Designing a minibinder against Cas2

An exposed β-strand edge poses two chemical problems at once: its backbone needs hydrogen-bond partners, while the mixed greasy and charged side chains around it need a matching surface. The site considered here, on the CRISPR-associated endoribonuclease Cas2 from Myxococcota, was of this kind. Every structure and outcome below reflects a computed view of the interface, not an experiment.

Target sequence: MPEPRHWHLVVYDVSEPKALRKVHKVLSAWGKPVQYSVFRVRGTARELARLRFELTGLIAPTDRLMVIRLCPDCATRVTVQGNDLTPLDLEPPPFRIV

Starting minibinder, 89 residues: MKIDVRFDDDARMVYDEDAGILTVDQTIGGRRIRTTEPASPLEFLATRGRLPMEAVKRNAPNPPRVMDADITRDADGRLTLEARPVDPQ

The two are predicted to dock like this:
Amino acid sequence: MPEPRHWHLVVYDVSEPKALRKVHKVLSAWGKPVQYSVFRVRGTARELARLRFELTGLIAPTDRLMVIRLCPDCATRVTVQGNDLTPLDLEPPPFRIV
Amino acid sequence: MKIDVRFDDDARMVYDEDAGILTVDQTIGGRRIRTTEPASPLEFLATRGRLPMEAVKRNAPNPPRVMDADITRDADGRLTLEARPVDPQ
């Protein structure tokens, strides 16, 4: 059976400049940067476990790494609950993006 | 350890996927401010990706060095994060 693929965000907090460059170089082979210290990576759980293992070997004990798996709905749809501040409009409909 | 981080506790965000537009309503100093900007779904989630890291650092007394996390939807449709440490080294 093929393993499911998910989008992931790989978030890191790495202070030593040489380690930071190595982390960035590894991640660039796996995915694309989205902003400072955050990459998007698509893969299976096994592929992301290998990536996590490799990155862990590059970072110091005081550095941090988080691999965030996104459910399929989370990568393509976002629903936010709350009150509208616009005085002339009541509450806008909640966005449930299908 | 599971750390439950909620987005948007003090801000309201609405993402229109068809238009690719993120709207943010915030309360700042007793005034509510609405901003609207283009964003892809992944850009929206990536912008918020640092918030989960900072939330774990703030709320866990000894945050793990390496974590796995899942972003899912709760019953109200809000994005939630559950983080857990990778086994100790």

At the start, the binder's fifth strand paired with target residues L65 to C71, and its helix lay across target V11, V34, M66 and L70. Each trial made substitutions in the template, meaning the best design so far, and was compared with it.

Trial 1, G49A, was favored by the calculation and became the template. In the binder's helix, glycine had only grazed target V11 and I68, whereas alanine rested against I68. The binder shifted, and its T47 gained a hydrogen bond to target Q35. The methyl group plausibly filled a small gap while steadying the helix.

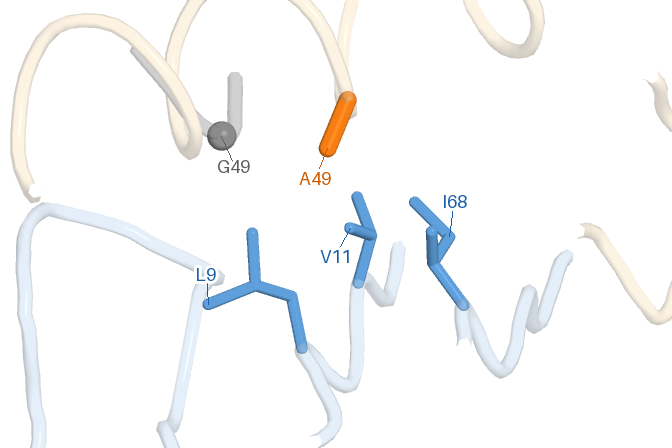
G49A near target L9, V11 and I68, with the old side chain gray, the new one orange and target residues blue. The close-ups each come from a single predicted structure, whose polar contacts are dashed; the text goes by what most predictions agree on, which may be fewer bonds.

Trial 2, A49T, decreased predicted affinity, so alanine stayed. Threonine still met target I68, but the binder moved. With glycine also poorer, this spot seemed to suit a methyl group better than a branched, partly polar side chain.

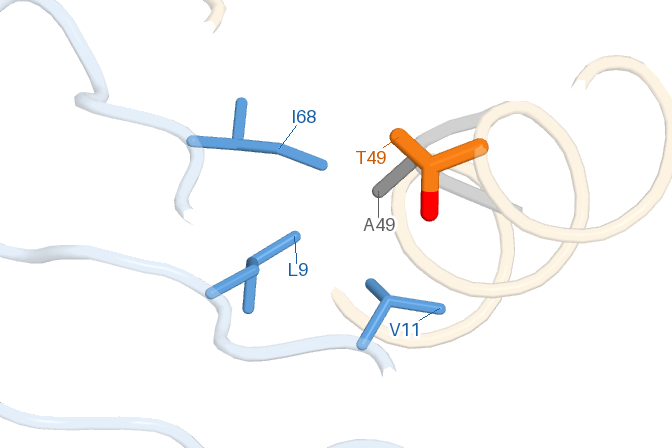
A49T beside target L9, V11 and I68.

Trial 3, D68E+A69G, gave a better predicted binder and was carried forward. In the pairing strand, position 68 lost its salt bridge to target R52. Glycine gave up alanine's contacts with target M66 and I68 but kept the backbone hydrogen bonds to target V67 and R69. These losses do not explain the gain, though the accompanying shift may have seated the strand better.

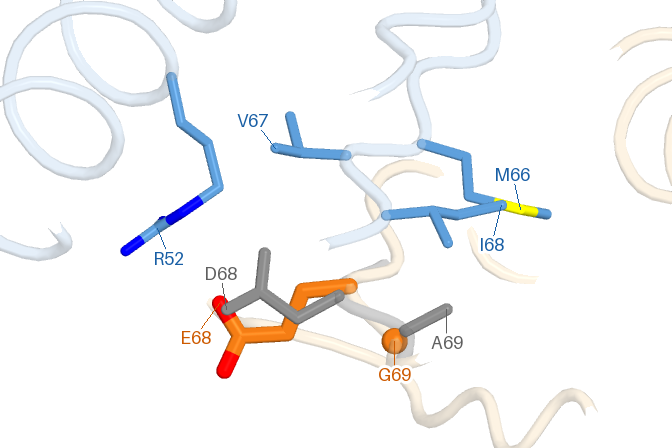
D68E+A69G with target R52, M66, V67 and I68.

Trial 4, E17Q+R50M, was disfavored. Loop position 17 traded a salt bridge with target R77 for a hydrogen bond to the backbone of target L88. In the helix, methionine kept arginine's contact with target V38 but lost target V11 and the hydrogen bond to target Q35. Binder E43 and P63 also lost backbone hydrogen bonds, so a weakened polar network may have been responsible.

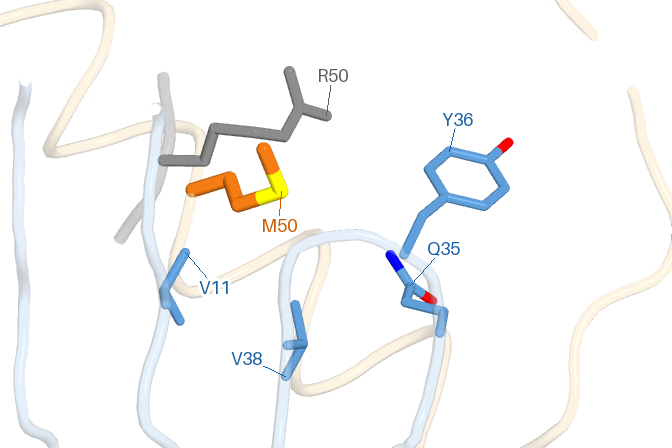
R50M among target V11, Q35, Y36 and V38.

Trial 5, P63Y+P64Y+M67I, was predicted to be strongly deleterious. Both loop prolines had made backbone hydrogen bonds to target R64, and binder M67 had paired with target L65 and V67. The variant could not be placed reliably. Losing the rigid prolines may have loosened the approach to the strand, but no substitution was tested alone.

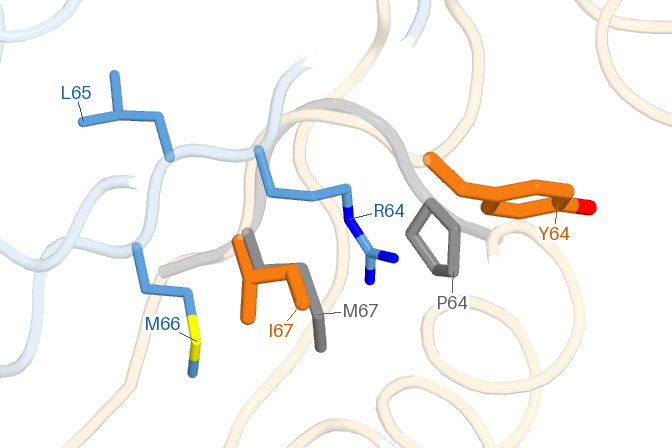
P64Y+M67I near target R64, L65 and M66.

Trial 6, R48M, was predicted to be neutral and was not kept. Neither side chain at this helix position engaged the target consistently, although the binder shifted and its L45 left target L70.

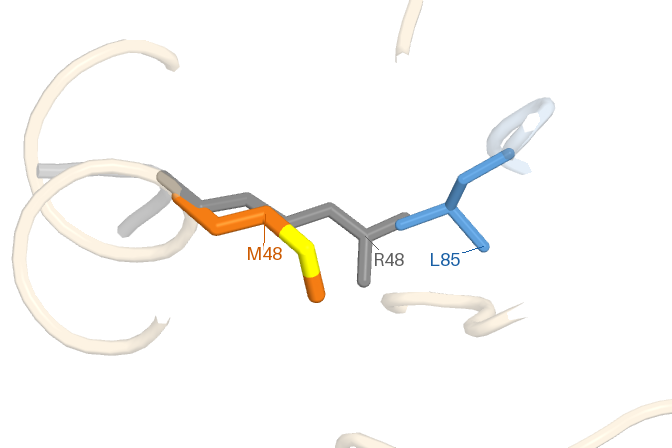
R48M near target L85, with the old binder overlaid on the new pose.

Trial 7, E43M+L45P, sharply decreased predicted affinity. Binder E43 had made a backbone hydrogen bond to target Q35, and binder L45 had leaned on target L70; afterward, no dependable binding arrangement emerged. Proline lacks an amide hydrogen and may have distorted the helix, though methionine could have contributed.

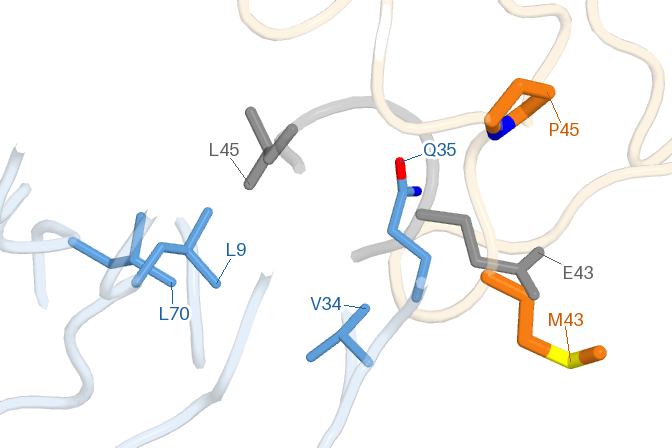
E43M+L45P overlaid on the earlier pose, with target L9, V34, Q35 and L70.

Trial 8, E43R, produced a poorer predicted binder. Arginine only brushed target V34 and Q35, and the hydrogen bonds from binder positions 43 and 50 to Q35 disappeared. A long, positive side chain apparently unsettled this end of the helix.

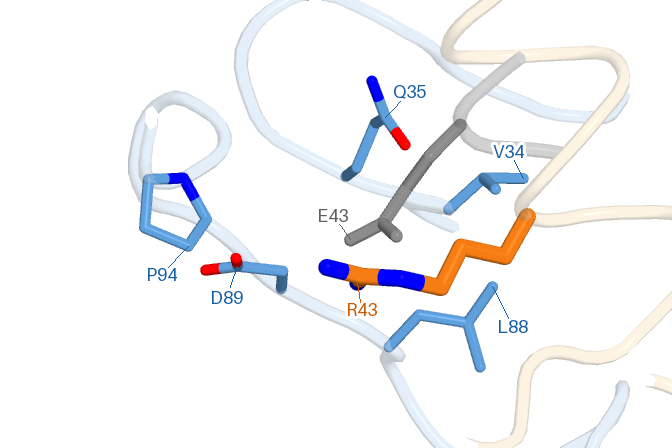
E43R with target V34, Q35, L88, D89 and P94.

Trial 9, E43D, left predicted affinity about the same, and the template stood. Aspartate preserved both the negative charge and the backbone hydrogen bond to target Q35, suggesting that either acid fitted here.

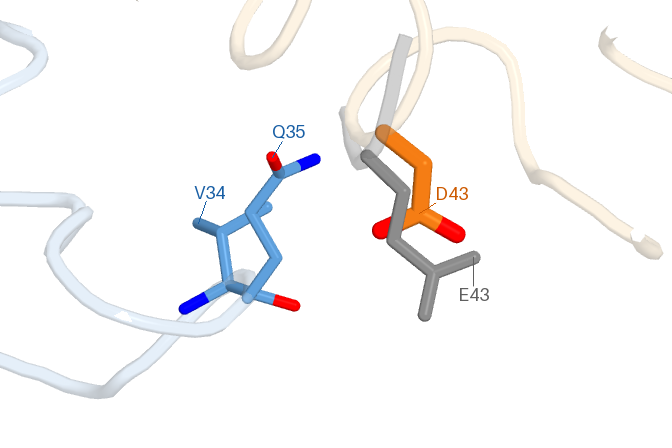
E43D beside target V34 and Q35, with the old binder overlaid on the new pose.

Trial 10, D70G, was neither favored nor disfavored, and aspartate remained. Glycine removed a salt bridge between the pairing strand and target R69. That ion pair was apparently worth little, as is common when water competes for both charges.

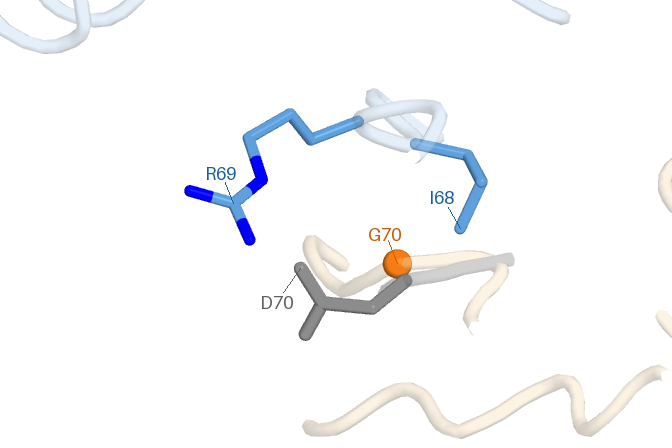
D70G near target I68 and R69, with the old binder overlaid on the new pose.

Trial 11, K2I+I3Q+E43D, greatly increased predicted affinity, and all three substitutions entered the template. Positions 2 and 3, in the first strand, had no lasting target contact before or after, and position 43 kept its bond to target Q35. A close approach between the like charges of binder R73 and target R77 disappeared. Since E43D alone had been neutral, the first-strand changes probably mattered indirectly, perhaps together with it, but the contacts leave most of the gain unexplained.

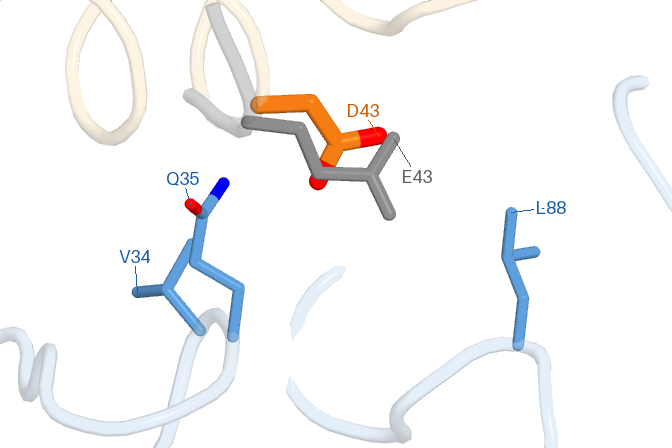
E43D with target V34, Q35 and L88.

Trial 12, E17S+K57L, was strongly disfavored. Position 17 lost only a glancing contact with target R77. In the helix, leucine settled against target R64 but could not replace lysine's salt bridge to target D13. That loss seems the likelier cause, although it was not isolated.

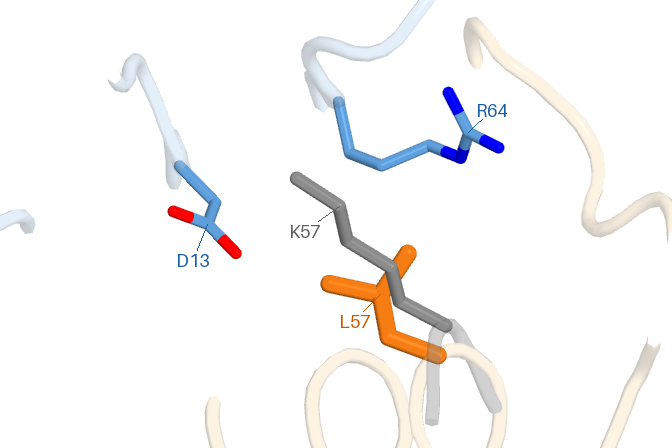
K57L near target D13 and R64, with the old binder overlaid on the new pose.

Trial 13, E17Q+E68Y+T72F, made a much poorer predicted binder. In this template, binder E68 formed a salt bridge with target R52; tyrosine lay against target V67 instead. Position 17 lost its faint touch on target R77, and position 72 still scarcely reached target C71 and C74. The added aromatic bulk may have offered too little to offset the lost charge pair.

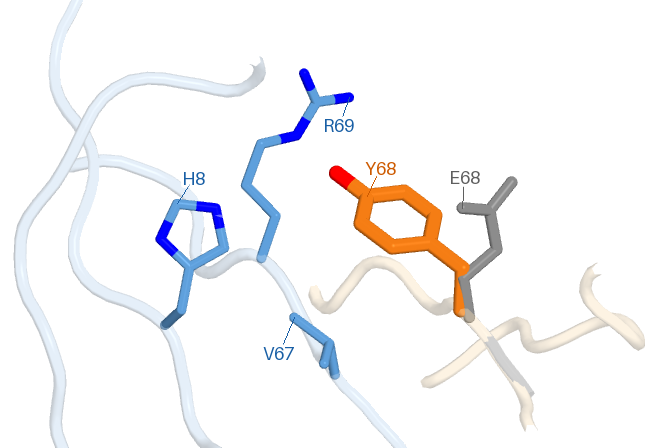
E68Y with target H8, V67 and R69, the old binder overlaid on the new pose.

Trial 14, P52H, was predicted to be beneficial and joined the template. Proline had made no persistent contact, while histidine lay against target M66. Binder M53 and V66 also gained contact with target L65. Both the added packing and the removal of a proline from the helix could have helped.

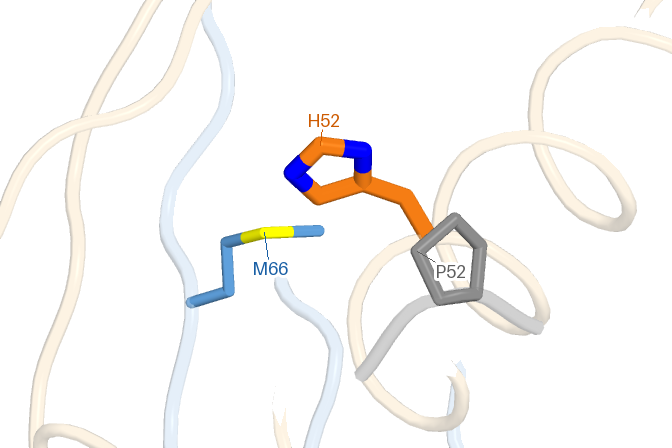
P52H beside target M66.

Trial 15, Q26Y, made little difference to predicted affinity and was not retained. This third-strand position had no stable contact with the target as either residue, so the ring presumably had little to act on.

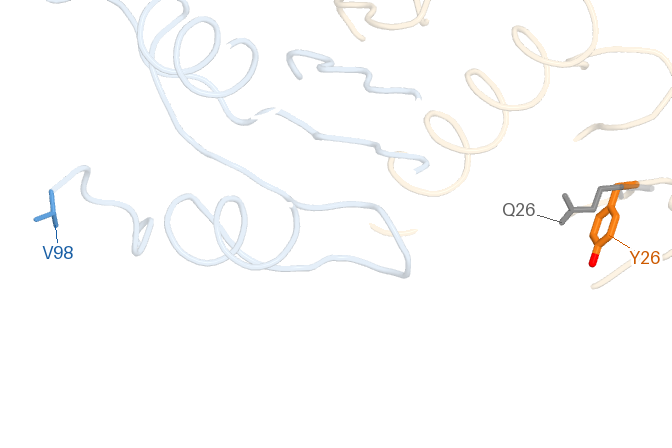
Q26Y with target V98.

Trial 16, D18E+E68D+G69V, was heavily disfavored by the calculation. Loop position 18 lost a slight touch on target T79 and V80, and aspartate kept the salt bridge to target R52. Valine maintained strand pairing and added contacts with target M66 and I68, but the binder shifted, parting its P41 and L45 from target A75 and C74. Bulk at position 69 may have acted as a wedge, which would fit trial 3, though position 68 changed both times.

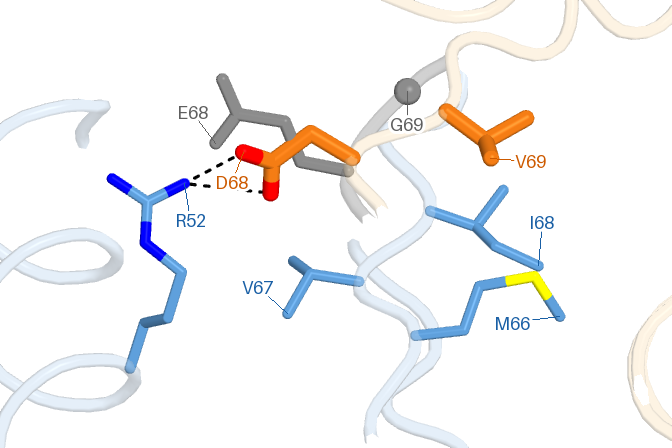
E68D+G69V with target R52, M66, V67 and I68.

Trial 17, D18S+S40I+L79F, greatly decreased predicted affinity. Serine lost aspartate's marginal contacts, but isoleucine, in the loop before the helix, made new backbone hydrogen bonds with target R77 and T79. In the sixth strand, phenylalanine kept leucine's contact with target C74 and added target R77. Binder P41 and L45 again left target A75 and C74, so the new contacts may have come at the expense of the helix's seating.

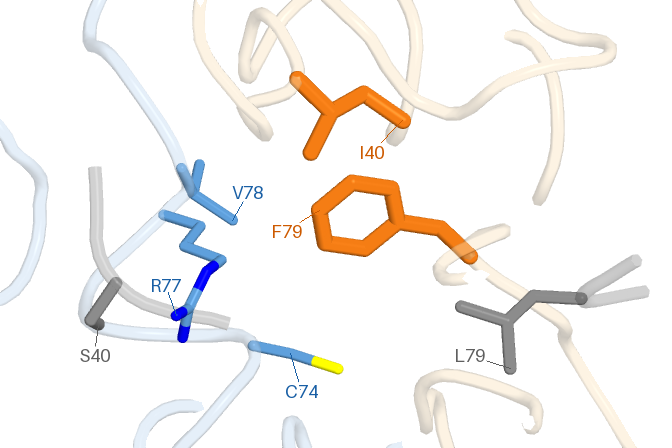
S40I+L79F near target C74, R77 and V78, with the old binder overlaid on the new pose.

Trial 18, A46N, was predicted to be highly deleterious. Alanine had nestled among target V34, Q35 and V38. Asparagine lost the V38 contact, while binder L42 left target V34 and binder D43 lost its bond to target Q35. The larger, polar side chain probably did not fit this tight spot beneath the helix.

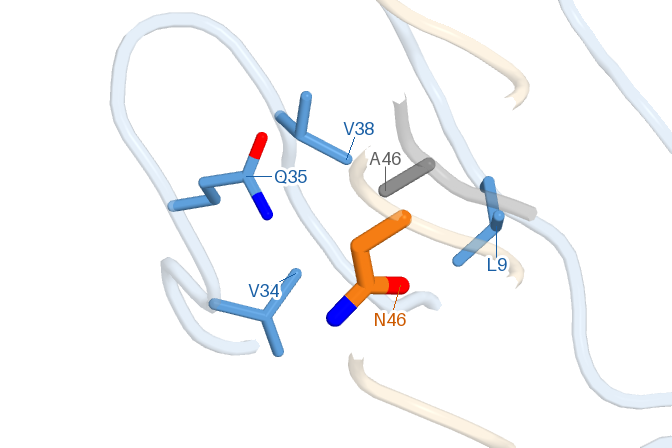
A46N among target L9, V34, Q35 and V38.

The best design was the template from trial 14, carrying K2I+I3Q+E43D+G49A+P52H+D68E+A69G. It was a far better predicted binder than the start, with a confidently modelled interface.

Final sequence: MIQDVRFDDDARMVYDEDAGILTVDQTIGGRRIRTTEPASPLDFLATRARLHMEAVKRNAPNPPRVMEGDITRDADGRLTLEARPVDPQ

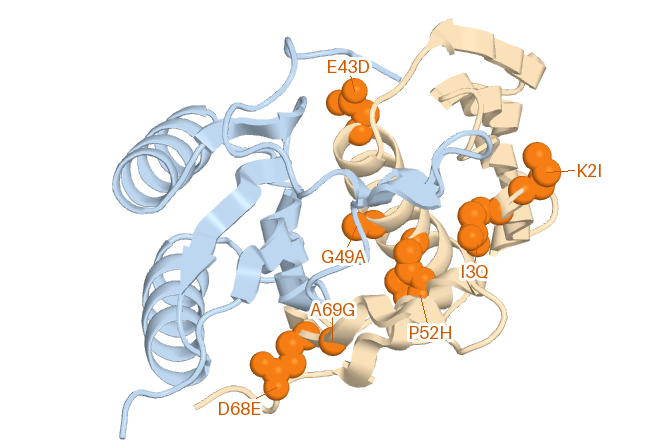
The final complex, with the target pale blue, the binder pale orange and side chains that differ from the start as orange spheres.

Overall, the predictions favored a binder that paired its strand, through positions 67, 69 and 71, with target L65 to C71. Hydrophobic binder residues M67 and I71 covered neighboring side chains, and binder R65 hydrogen-bonded to the backbone of target T56, I59 and A60. Glutamate at binder position 68 with glycine at 69 was the preferred combination, whereas the acid at 70 was dispensable.

On the binder's helix, they favored small alanines at 46 and 49, histidine at 52 against target M66, and an acid at 43. Binder M53 provided broad packing, R50 a hydrogen bond to target Q35, and K57 a salt bridge to target D13. Away from the interface, isoleucine at binder position 2 and glutamine at 3 accompanied the largest gain. The calculations argued against larger polar residues at 46 or 49 and arginine at 43. Less certainly, because the substitutions came in groups, they also argued against proline at 45, bulk at 69, and replacing binder R50, K57 or the prolines at 63 and 64.